The target is the molybdopterin synthase sulfur carrier subunit from Phycisphaerae: MKVDVLLFAQLADAVGARSLSVDMADGATVDDVMTRLAETHEPIRVMRETIAVALDERYVGEGTRVRDGCTLALIPPVSGG

The starting antibody Fv, with heavy (HC) and light (LC) chains each numbered sequentially, is: VH: EVQLVESGGGLVQPGGSLRLSCAASGYTGSNDYLNWVRQAPGKGLEWVGDIYPALGYTNYNQNFKDRFTISRDKSKNTAYLQMNSLRAEDTAVYYCARMTATIINNEYPDYWGQGTLVTVSS VL: DIQMTQSPSSLSASVGDRVTITCRASESVSDESRNHLNWFQQKPGKAPKLLIYSASSLQSGVPSRFSGSGSGTDFTLTISSLQPEDFATYYCHQYLKTEAAFGQGTKVEIK

This is the structural model for those sequences.
């Protein structure tokens, strides 16, 4: 299944992309997606503990299952700037 | 049905400022960026920047970042392009558009306004 | 950021001709699952219209004579049999990077 990922602010800048897409096995969770992204994108790995995840515009925990064609938004902490 | 209507264009002197508005109506989808795209007379399309209206995050063409600011008012379902220190080369038709950045769903077409003309001339 | 270069800048062709337009990105616009590249058509005096998304997927309502191909940095839009209504300017567009970009456009004129 395909999962689309939106990146924002300093996270998007550090990754060099505003959007990504990944292929995931059926039954995958948000945690599985974040692990996959962290393996290939060091900024995501480094910031993982501070990134909030929204699934289709609702904040979710890492145990939440994703679905084909869903959109995850990776929201970094609000900066002081 | 989705409609985007730009407004606020007109004649302005070099060094001046102008704020464009993009009012959206109808079902707009929840994950769509709103884009500003301009086209100078006889020239190609130039992406100016965008905003993710649900969260307010913005992206800019670096050539405009120091002079242009994109914002929105969620209560009015309206986005804005604030243009400062305008120059003759900023003369263009300015479009607002929903061009889905992460599209997988081909049931939603792109949506464009008709554009608003900005003329920067002495 | 990413430079998008189309070739040719303009062309003239007859109804029924096969037309090929290329787009080259200065960096890859592809990731694991998608080519983050679109093609738009613009007729004089009108706003642009999406033809092809994700490099090769035909937008609903677009005639099947339009097709797209390519990955990474090199992409192609093909019109298999040019029609009078295809007189327009065509733009490639990438949206992988935080700074999106259009190509400079390719004007297609009917002989």

None of these binders has been made or assayed, so every structure and effect on binding is a prediction.

Problem: What does LC E32S, in CDR-L1, do to the starting design?

Solution: The variant is predicted to bind about as well, so the start remains the current lead. LC Glu32 forms a salt bridge with the target's Arg36 and a hydrogen bond to its Asp23 backbone, but also sits near that aspartate's negative charge. Serine makes no lasting contact, and losing attraction and repulsion together may cancel out.

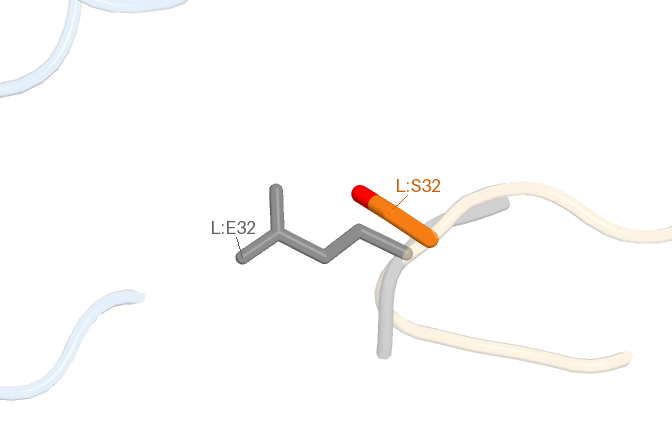
LC E32S, with the old binder overlaid on the new pose, shows the old side chain in gray and the new in orange; target residues, blue in other close-ups, are too distant to appear. Only one of the repeated predictions is pictured each time, with dashes for its possible hydrogen bonds; some don't hold up in repeat predictions, and the text doesn't count them.

Problem: How does HC Y52L, in CDR-H2, fare?

Solution: It is a poorer predicted binder. Tyrosine rests against the target's Leu6 and Phe8, whereas leucine reaches only Phe8, and HC Thr102 also loses Leu6. A broad ring probably covers this hydrophobic strand better.

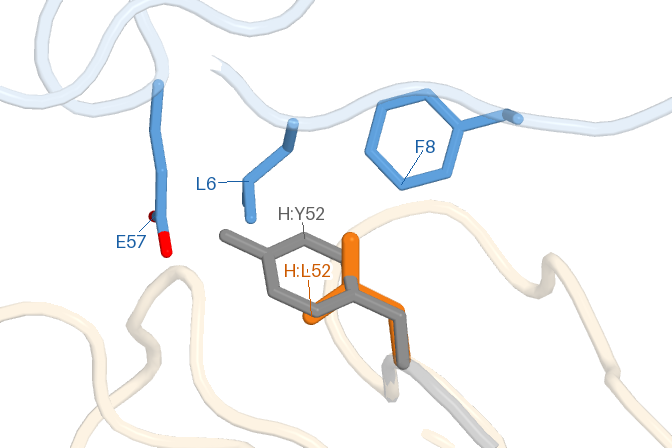
HC Y52L is shown with target Leu6, Phe8 and Glu57.

Problem: What follows from HC D50A, in the same loop?

Solution: This variant is predicted to bind worse. Aspartate forms a salt bridge with Arg18, in a target loop, and alanine offers nothing in its place. New contacts elsewhere apparently fail to make up for the charge pair.

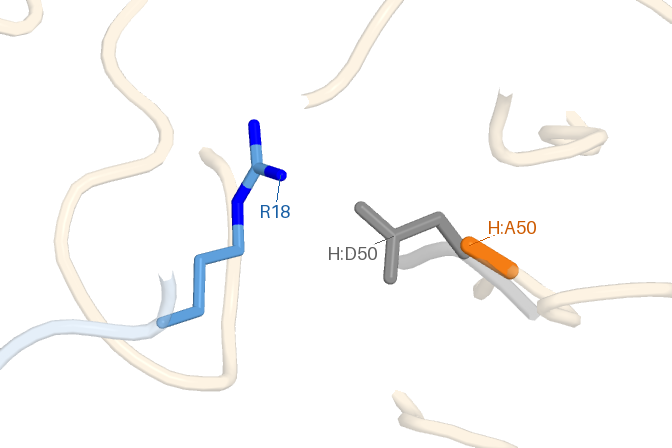
HC D50A is shown with target Arg18.

Problem: Does HC N31K, in CDR-H1, make a difference?

Solution: Predicted binding is essentially unchanged, and asparagine stays. Both residues lie against the target's Glu57 and hydrogen-bond to it through their own backbone. Lysine's charge adds no salt bridge.

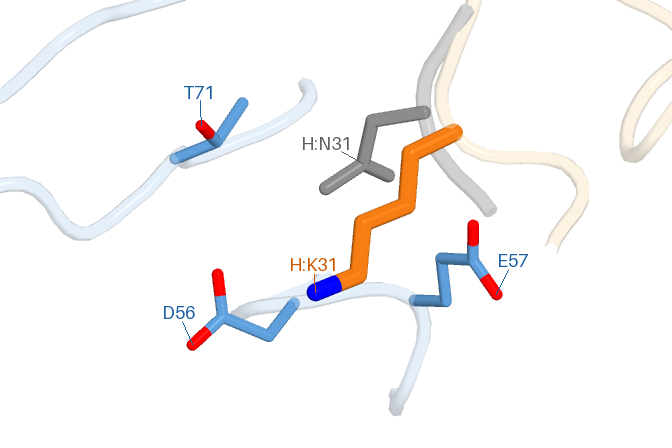
HC N31K appears beside target Asp56, Glu57 and Thr71.

Problem: What about HC D50S, which puts a hydroxyl in CDR-H2?

Solution: The result is a poorer predicted binder. Serine, like alanine, gives up the salt bridge to the target's Arg18. Together the two variants suggest that this position needs a negative charge, and that a small polar group is no substitute.

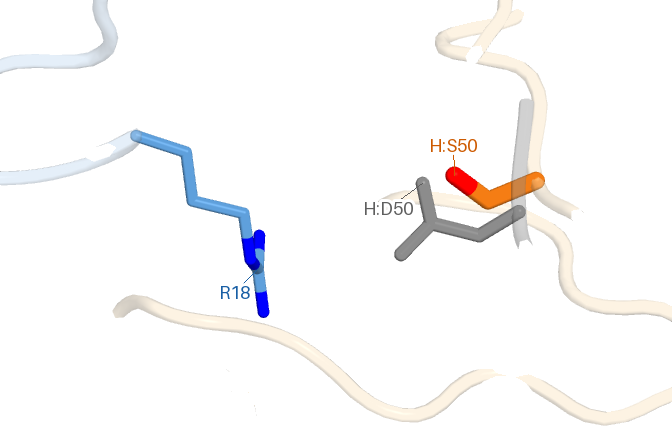
HC D50S appears beside target Arg18.

Problem: How does LC A100L, in CDR-L3, compare with the current lead?

Solution: It is predicted to bind better and becomes the current lead. Alanine only grazes the target's Arg18, while leucine settles against it. Arginine has a hydrocarbon stem as well as a charged tip, so a longer nonpolar neighbor plausibly complements the salt bridge from HC Asp50.

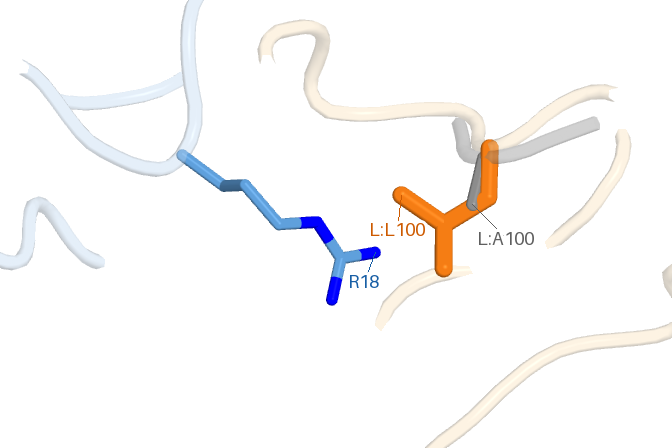
LC A100L is drawn with target Arg18.

Problem: What happens with LC E32W, in CDR-L1?

Solution: The variant is predicted to bind worse. Glutamate touches the target's Val22, bonds to its Asp23 backbone and pairs with its Arg36; tryptophan merely leans on Arg36. Since serine gives up the polar contacts without penalty, the likelier trouble is a bulky ring in charged surroundings.

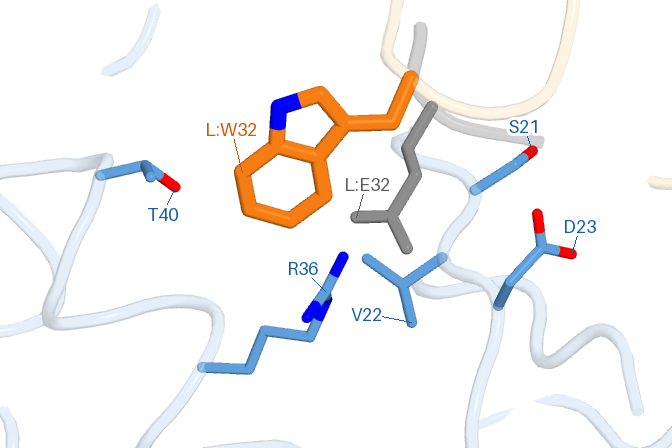
LC E32W is shown among target Ser21, Val22, Asp23, Arg36 and Thr40.

Problem: What is the effect of HC L55F, in CDR-H2?

Solution: This is a better predicted binder, and it takes over as the current lead. Phenylalanine keeps leucine's contacts with the target's Phe8 and Ile75 and adds Glu57, which HC Tyr52 and HC Ala54 now touch too. The larger, flat side chain seems to fill out this surface more completely.

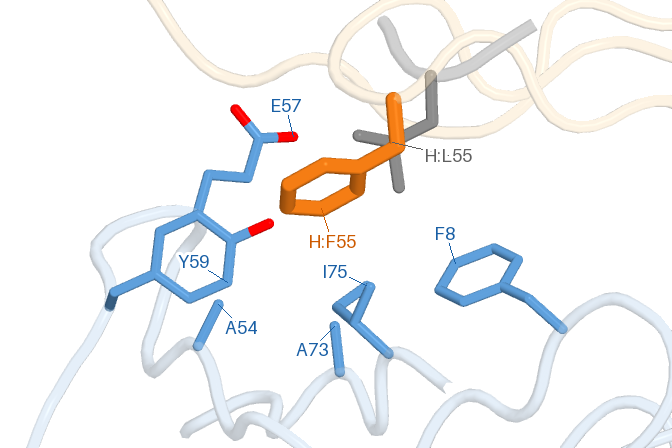
HC L55F is drawn with target Phe8, Ala54, Glu57, Tyr59, Ala73 and Ile75.

Problem: What do HC Y52V in CDR-H2 and LC R34K in CDR-L1 do together?

Solution: They give a far poorer predicted binder. Valine keeps the target's Phe8 but loses tyrosine's contacts with Leu6 and Glu57, including a hydrogen bond to the latter. Lysine preserves the salt bridge to the target's Asp4 but loses arginine's contacts with Lys2 and Ser21. The earlier HC Y52L result suggests that removing the ring contributes, though each change's share is unknown.

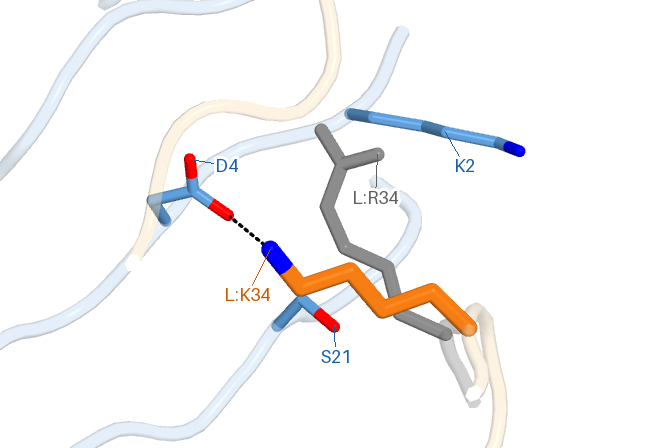
LC R34K is shown with target Lys2, Asp4 and Ser21.

Problem: And HC Y57I in CDR-H2, combined with LC D31N in CDR-L1?

Solution: The variant is predicted to bind better, and both changes enter the current lead. Isoleucine holds only the target's Phe8, where tyrosine also reaches Ala9 and Ile75. Asparagine just brushes the target, giving up aspartate's packing on Leu20 and Ser21 and its hydrogen bonding to Ser21.

These losses do not explain the gain, but shifts nearby might. HC Phe55 now also reaches the target's Ala54 and Ala73, while LC Glu32 leaves the target's Arg36 and like-charged Asp23 to hydrogen-bond with its His41. Neither change can be credited alone.

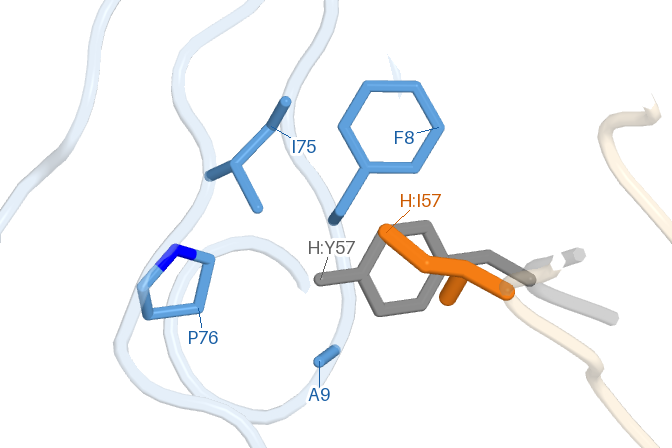
HC Y57I appears with target Phe8, Ala9, Ile75 and Pro76.

Problem: What comes of pairing HC P53V in CDR-H2 with LC E32S in CDR-L1?

Solution: Predicted binding stays about level, and neither change is kept. Neither proline nor valine steadily touches the target, and serine drops glutamate's hydrogen bond to the target's His41. HC Tyr52 also loses the target's Glu57, and HC Phe55 its contact with Phe8, so not every lost contact carries a visible cost.

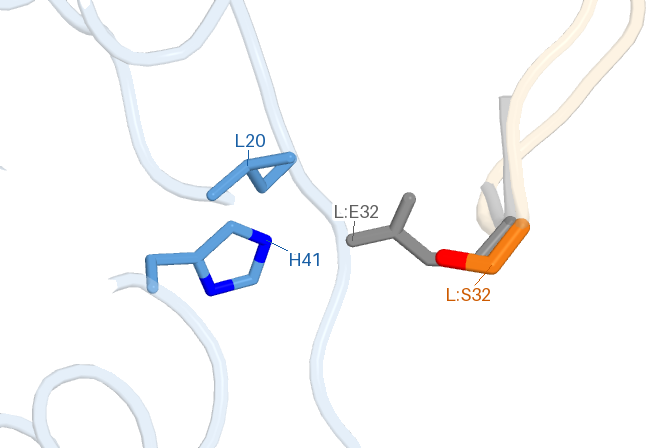
LC E32S is drawn with target Leu20 and His41.

Problem: How do HC Y33D in CDR-H1 and HC F55L in CDR-H2 fare as a pair?

Solution: This variant is predicted to bind far worse. Aspartate trades tyrosine's packing against the target's Phe8 and Arg18 for a salt bridge to Arg18. Leucine retains only Phe8 from the broad patch under phenylalanine. The new charge pair apparently cannot repay so much lost packing, perhaps because HC Asp50 already partners that arginine.

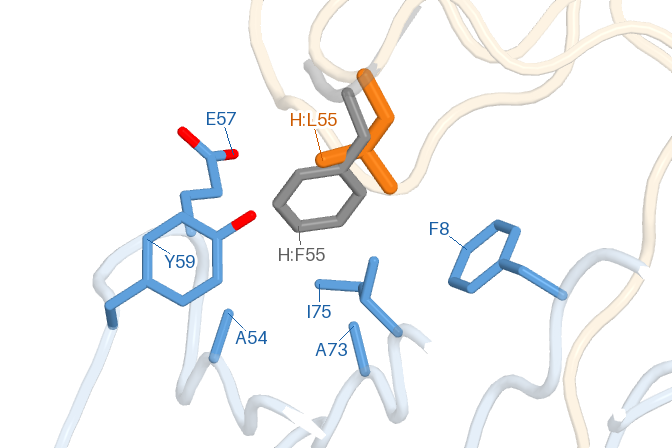
HC F55L, one change of the pair, is shown with target Phe8, Ala54, Glu57, Tyr59, Ala73 and Ile75.

Problem: What does LC K97R do in CDR-L3?

Solution: It yields a comparable predicted binder, and lysine stays. Both residues touch the target's Gly16 and use their backbone to bond with its Arg18. Arginine adds a hydrogen bond to the Gly16 backbone without evident benefit.

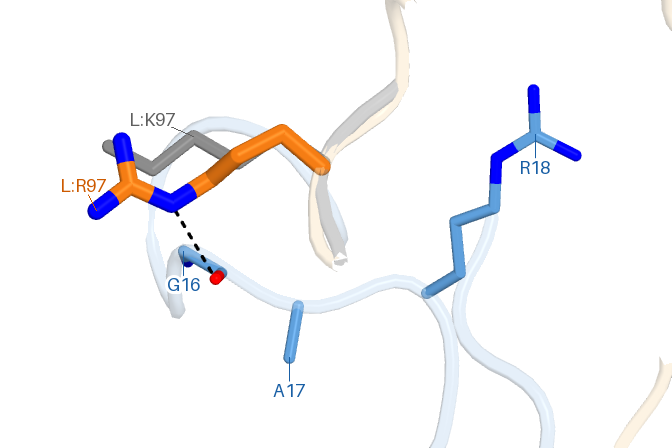
LC K97R appears beside target Gly16, Ala17 and Arg18.

Problem: How does the design respond to HC T102V, in CDR-H3?

Solution: It is predicted to bind much as before, so the current lead stands. Valine has nearly threonine's shape and likewise sits on the target's Asp4 and Leu6, suggesting that the hydroxyl is dispensable.

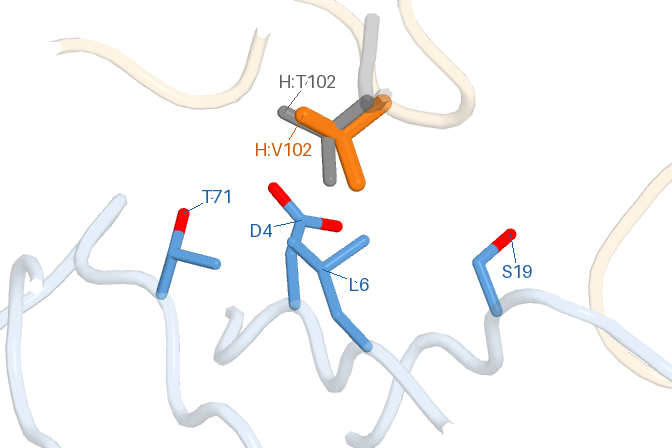
HC T102V is drawn with target Asp4, Leu6, Ser19 and Thr71.

Problem: What does HC F55L, in CDR-H2, do on its own?

Solution: It makes a poorer predicted binder. Leucine keeps the target's Phe8 and Ile75 but loses its Ala54, Glu57, Tyr59 and Ala73, and HC Tyr52 lets go of Glu57. This supports the value of the ring's reach. The drop is smaller than with HC Y33D included, so that change probably does harm as well.

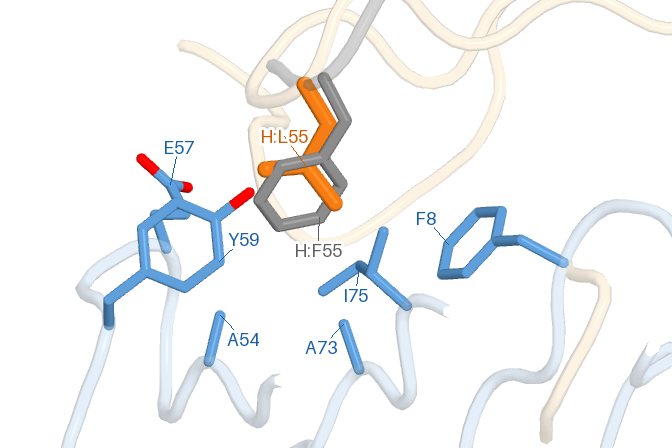
HC F55L alone is shown with target Phe8, Ala54, Glu57, Tyr59, Ala73 and Ile75.

The best design overall carries LC A100L, HC L55F, HC Y57I and LC D31N. It is predicted to bind far better than the start, and its interface is modelled with confidence.

Its sequence is: VH: EVQLVESGGGLVQPGGSLRLSCAASGYTGSNDYLNWVRQAPGKGLEWVGDIYPAFGITNYNQNFKDRFTISRDKSKNTAYLQMNSLRAEDTAVYYCARMTATIINNEYPDYWGQGTLVTVSS VL: DIQMTQSPSSLSASVGDRVTITCRASESVSNESRNHLNWFQQKPGKAPKLLIYSASSLQSGVPSRFSGSGSGTDFTLTISSLQPEDFATYYCHQYLKTELAFGQGTKVEIK

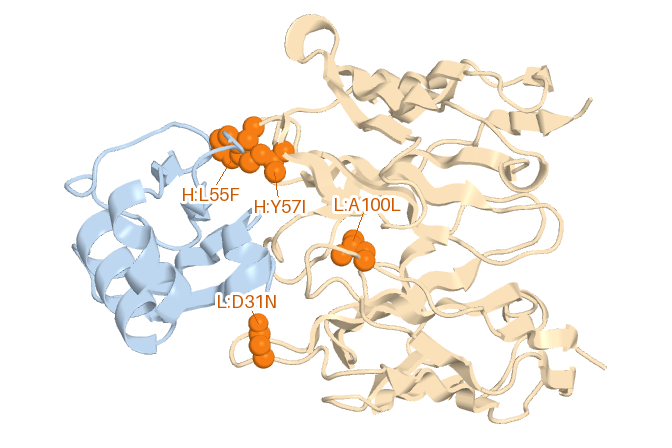
The whole final complex shows the target in pale blue and the binder in pale orange, with side chains that differ from the start as orange spheres.

What, then, does this target want? The predictions favor aromatic coverage of the strands around its Phe8, with HC Tyr52 reaching Leu6 and HC Phe55 spreading over the target's Ala54, Glu57, Tyr59, Ala73 and Ile75. At the target's Arg18 they favor both a negative charge, from HC Asp50, and packing, from LC Leu100 and probably HC Tyr33. The CDR-L3 backbone also hydrogen-bonds to that arginine, and LC Arg34 pairs with the target's Asp4, though no variant isolates the worth of those bonds. HC Ile57 and LC Asn31 are favored as a pair.

The predictions tolerate lysine at HC 31, valine at HC 102, serine at LC 32 and arginine at LC 97. They argue against removing the charge at HC 50, swapping the rings at HC 52 or HC 55 for smaller aliphatic side chains, placing tryptophan at LC 32 and, less certainly, placing aspartate at HC 33.